Student: The site on this target, the thiol:disulfide interchange protein DsbE from Sphaerotilaceae, features a tryptophan just before a Cys-Gly-Pro-Cys motif. Both chains are numbered sequentially, without antibody numbering.

Target: MPIASVPSADGAPVPLHDGKAKVTYVDFWASWCGPCRQSFPWMNRMQAKYGAQGLRIVAVNLDASRADAQAFLKEVPASVSLGFDPKGDSARRVGVRTIPSSVLLGPDGRVLMQHSGFRAEDEADLEARIAAALKTP

Starting nanobody: QVQLVESGGGLVQSGDSLRLSCTASGRTFSIYSMGWYRQAPGKRRELVADITDDGSTNYADSVKGRFTISRDNTKDTVYLQMNSLKPEDTAVYYCNAPLSEEFRPYWGKGTQVTVSS

How does the binder meet that tryptophan?

Tutor: Binder Y37, P98, P105 and W107 surround it, at target W32. Nearby lie the target's P35 and the arginines R97 and R119. All structures and effects here come from prediction, with no binding measured. Each step is compared with the parent, the best design so far.

Student: What does E101D do in CDR3?

Tutor: It is predicted to be neutral, so the parent stays. The glutamate forms a salt bridge with target R97, which the shorter aspartate only grazes. That bridge seems to contribute little.

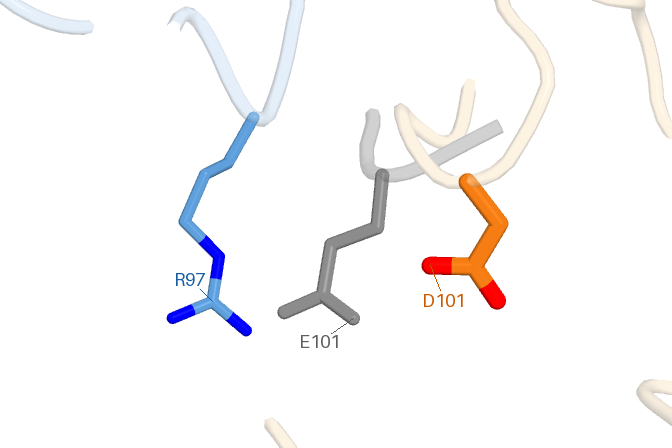
E101D beside target R97, with the old side chain gray, the new one orange and target residues blue. Throughout, dashed lines are the polar contacts of just the one model drawn; some don't hold up in repeat predictions, and the text doesn't count them.

Student: And S33V, in CDR1?

Tutor: Binding is less likely, by the model. The serine rests against target P35, and with valine no reliable pose emerges. A branched side chain may be too bulky there.

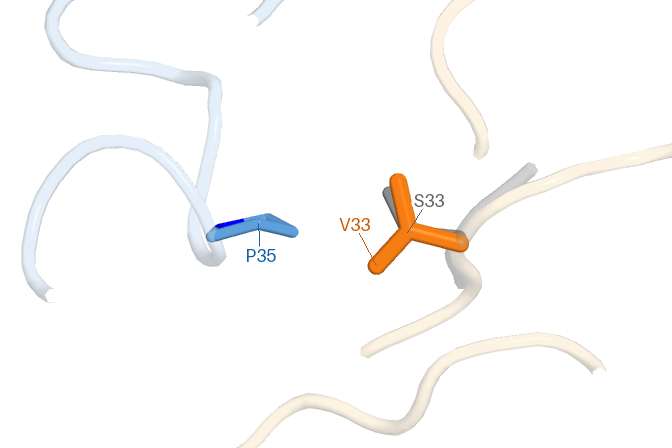
S33V with target P35.

Student: What about D50Y, in CDR2?

Tutor: It is expected to enhance affinity and joins the parent. Like the aspartate, tyrosine lies against target G34 and P35, but it also reaches Q38 and hydrogen-bonds to it. A ring plausibly covers this uncharged patch better than a carboxylate. Binder N96 also gains a hydrogen bond to the target's W32 backbone.

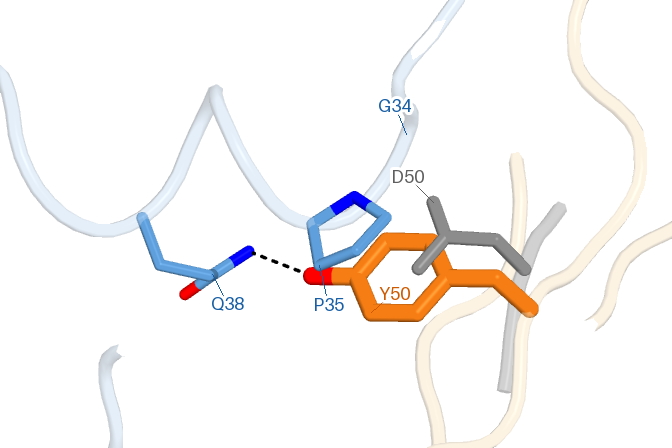
D50Y with target G34, P35 and Q38.

Student: How does S100E fare in CDR3?

Tutor: It is computed to be unfavorable. The serine hydrogen-bonds to the backbone of target V96 and pairs backbone to backbone with R97. Glutamate loses those bonds and only brushes R97 and T98. Binder Y32 also slips off target P35, P100 and G117.

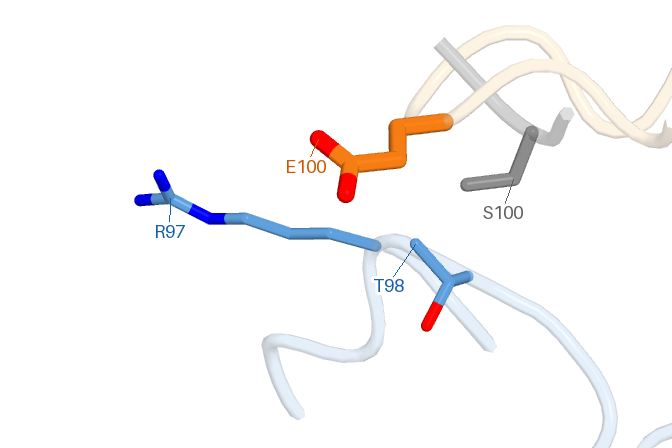
S100E with target R97 and T98, the old binder laid onto the new pose.

Student: And P105A, further along that loop?

Tutor: The prediction is neutral, and proline stays. Alanine still touches target W32, so the proline ring appears dispensable.

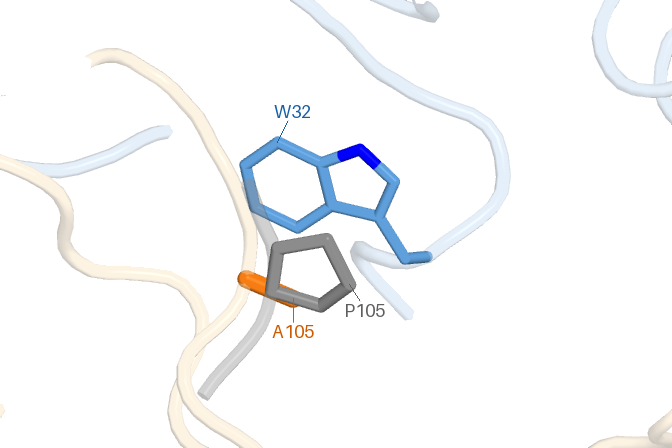
P105A with target W32.

Student: What happens with F29L, in CDR1?

Tutor: It is predicted to destabilize the complex. The phenylalanine leans on target R97, whereas leucine finds no lasting contact. Binder Y32 again loses target P35, P100 and G117, so the cost may come from a wider shift in the pose.

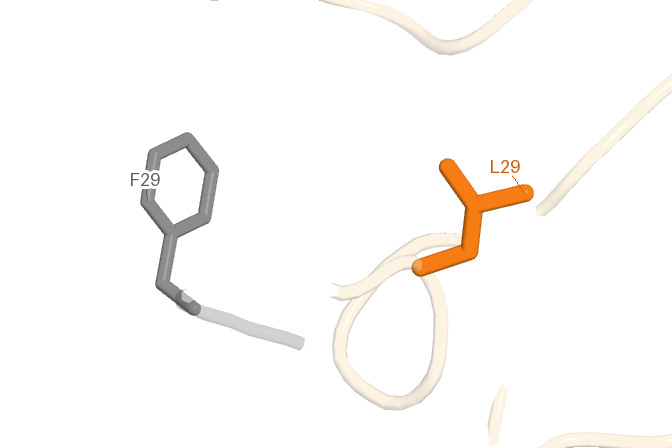
F29L, with the old binder laid onto the new pose and no target residue near enough to draw.

Student: What about S100E/E101G together?

Tutor: The pair is expected to enhance affinity greatly, and both are carried forward. E100 takes over the salt bridge with target R97 and lies along R97 and T98, while G101 makes the backbone hydrogen bond to R97. Binder F103 adds contacts with target L62, R97 and T98.

S100E alone is computed to be unfavorable, so the glycine matters in this combination, perhaps by letting the loop bend or removing a competing charge. No step tests E101G alone.

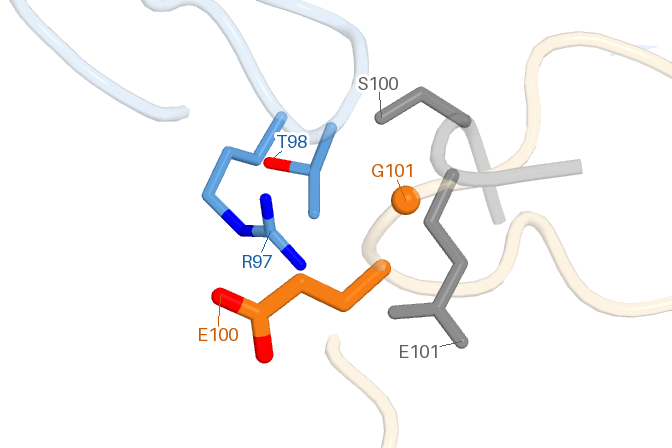
S100E/E101G with target R97 and T98, the old binder laid onto the new pose.

Student: And T52V, in CDR2?

Tutor: Predicted affinity is about unchanged, so threonine stays. It only skims target R119, and valine only skims P35 and R119. These similarly sized residues seem peripheral here.

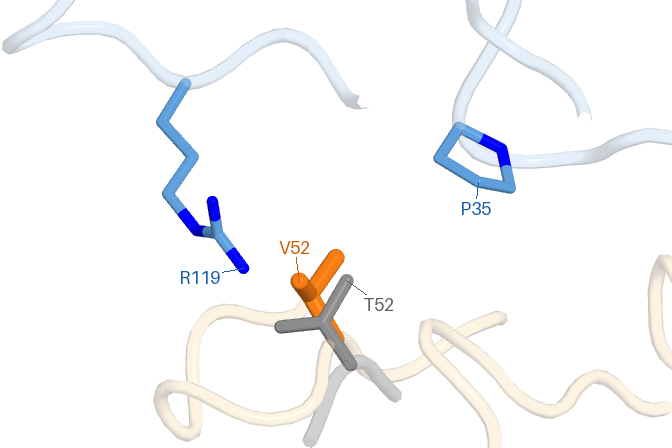
T52V with target P35 and R119.

Student: What does Y32P/F103V do, across CDR1 and CDR3?

Tutor: It is predicted to be strongly deleterious, and the model cannot place the binder reliably. In the parent, Y32 covers target P35, P100, G117 and R119, while F103 fills a largely hydrophobic pocket involving L62, A91, V96 and I99. Both substitutions remove an aromatic ring, and proline also constrains the backbone, but their effects cannot be separated.

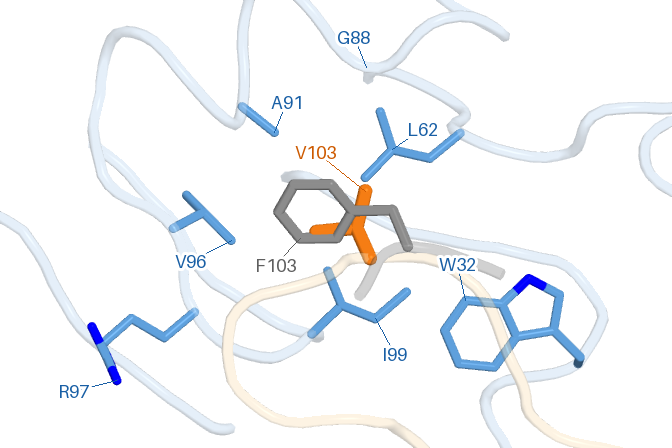
F103V with target W32, L62, G88, A91, V96, R97 and I99.

Student: And Y50D, restoring the starting residue?

Tutor: This is expected to reduce affinity. Aspartate still touches target G34 and P35, but the hydrogen bond to Q38 disappears, as does binder N96's bond to the W32 backbone. The predictions thus prefer tyrosine with either version of CDR3.

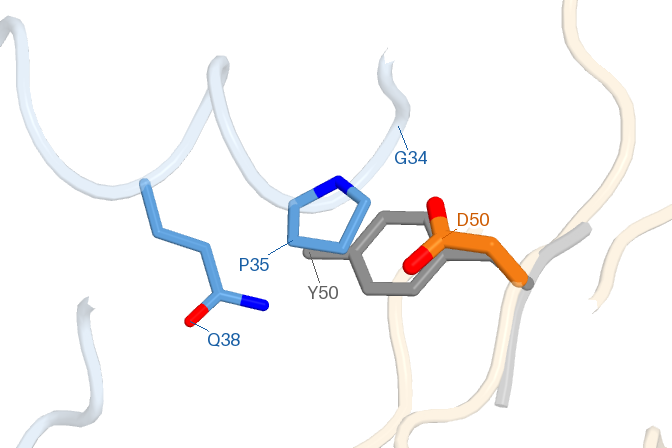
Y50D with target G34, P35 and Q38.

Student: What about D53E/R104G, in CDR2 and CDR3?

Tutor: By the model, that variant is far less likely to bind, and it has no dependable pose. In the parent, D53 forms a salt bridge with target R119, and R104 hardly meets W32. A longer acid might misalign the bridge, or glycine might loosen the loop beside F103. Either or both could be responsible.

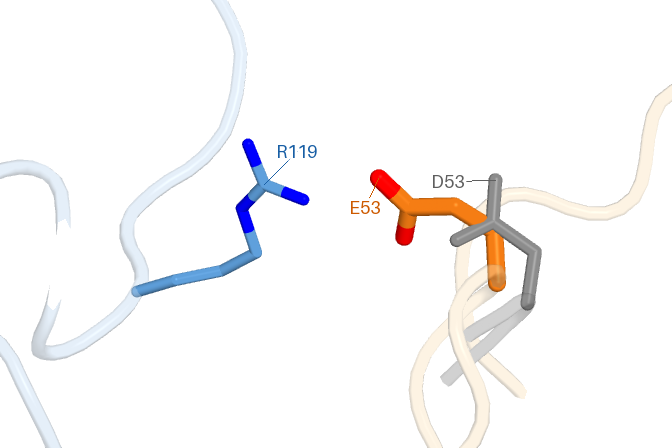
D53E with target R119.

Student: How does F29S fare, in CDR1?

Tutor: It is predicted to be beneficial and enters the parent. By this step F29 has no persistent target contact, and serine has none either, so contacts do not explain the gain. F29L belongs to an earlier parent, where the ring touches R97, so these results give no simple rule about size.

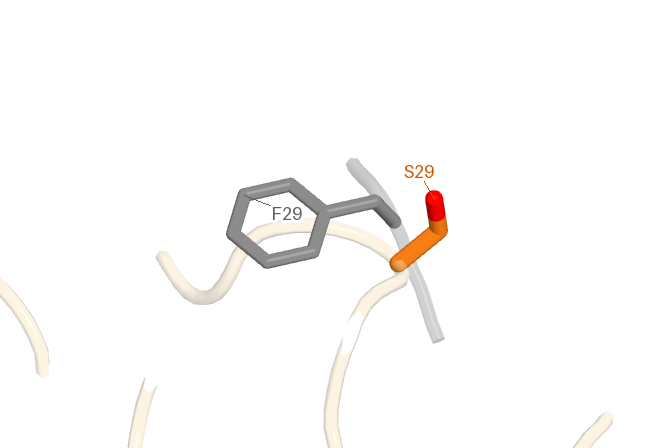
F29S, with no target residue near enough to draw.

Student: And F103D, in CDR3?

Tutor: It is predicted to destabilize the complex severely, leaving no trustworthy pose. The phenylalanine nestles among target L62, A91, R92 and V96 through I99. Aspartate would put a small, charged group against mostly nonpolar surface, and the nearby arginines apparently cannot compensate.

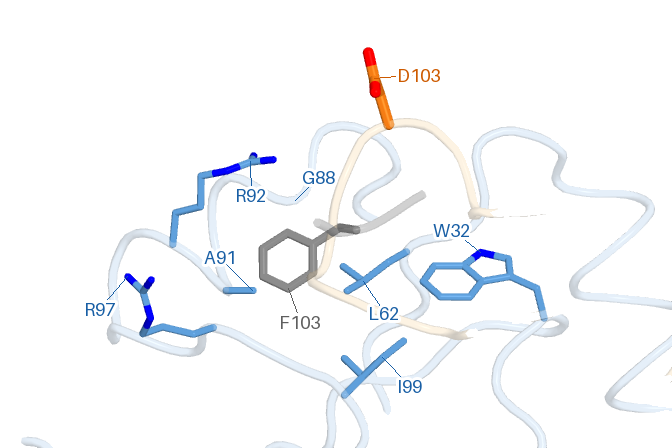
F103D with target W32, L62, G88, A91, R92, R97 and I99, the variant laid onto the earlier design's pose.

Student: What does P105D do in the same loop?

Tutor: It is computed to be highly unfavorable. Aspartate touches target W32 just as proline does, so no lost contact accounts for this. Since alanine is tolerated in an earlier parent, the likely problem is a carboxylate losing its water against the tryptophan ring.

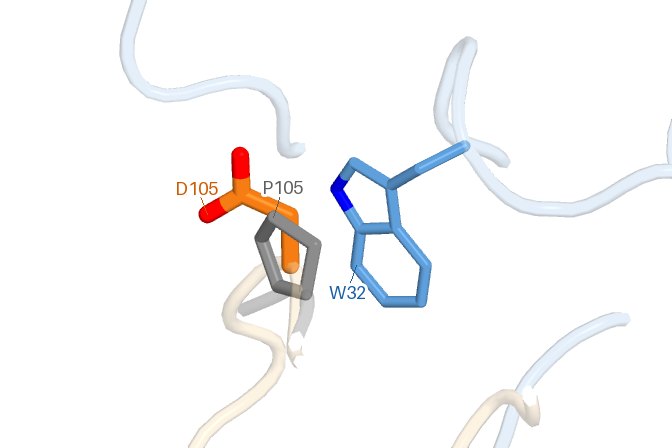
P105D with target W32.

Student: And G101D, also in CDR3?

Tutor: Expected affinity falls. Aspartate keeps the backbone hydrogen bond to target R97 and adds a salt bridge to it, but binder P98 loses contact with target C33. As with S100E alone, acids occupy both 100 and 101, which may strain the loop. An extra salt bridge need not mean a better design.

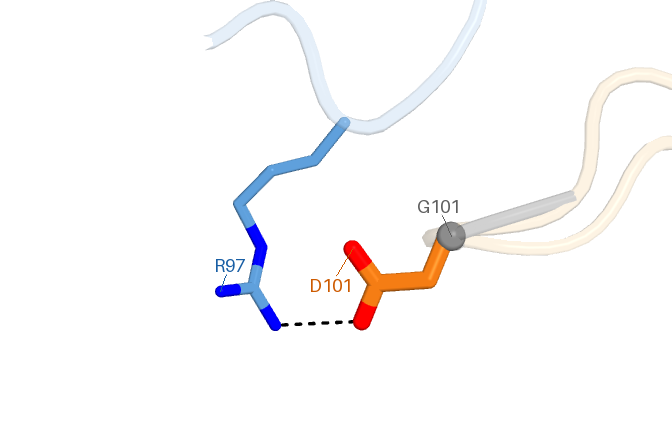
G101D with target R97.

Student: Which design is best overall?

Tutor: The one carrying F29S/D50Y/S100E/E101G. It is predicted to be far more favorable than the start, with a moderately confident interface.

Final nanobody: QVQLVESGGGLVQSGDSLRLSCTASGRTSSIYSMGWYRQAPGKRRELVAYITDDGSTNYADSVKGRFTISRDNTKDTVYLQMNSLKPEDTAVYYCNAPLEGEFRPYWGKGTQVTVSS

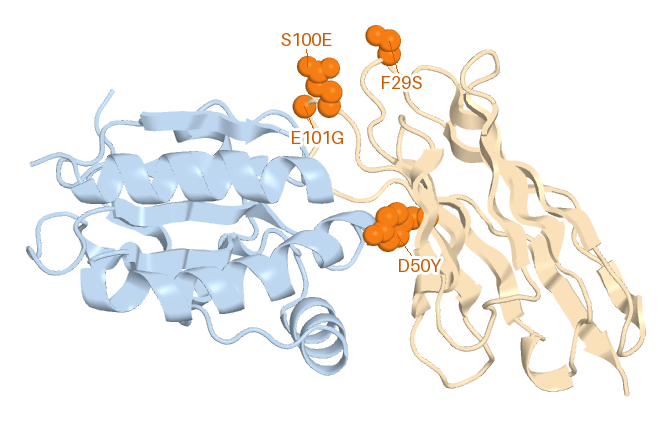
The whole final complex, target pale blue and binder pale orange, with side chains that differ from the start as orange spheres.

Student: So what does this target want from a binder?

Tutor: The predictions favor an aromatic residue at binder 103 for the pocket around target L62, V96 and I99, and uncharged neighbors for target W32, with proline or alanine at binder 105. Over target P35, they favor a small serine at 33 and a tyrosine at 50 that reaches Q38. Target R97 is best met by glutamate at 100 followed by glycine. Serine is preferred at 29, for unclear reasons.

Binder Y32, and D53 with its bridge to target R119, look worth keeping, though neither is tested alone. The predictions disfavor aspartate at 50, 103 or 105, valine at 33, and adjacent acids at 100 and 101.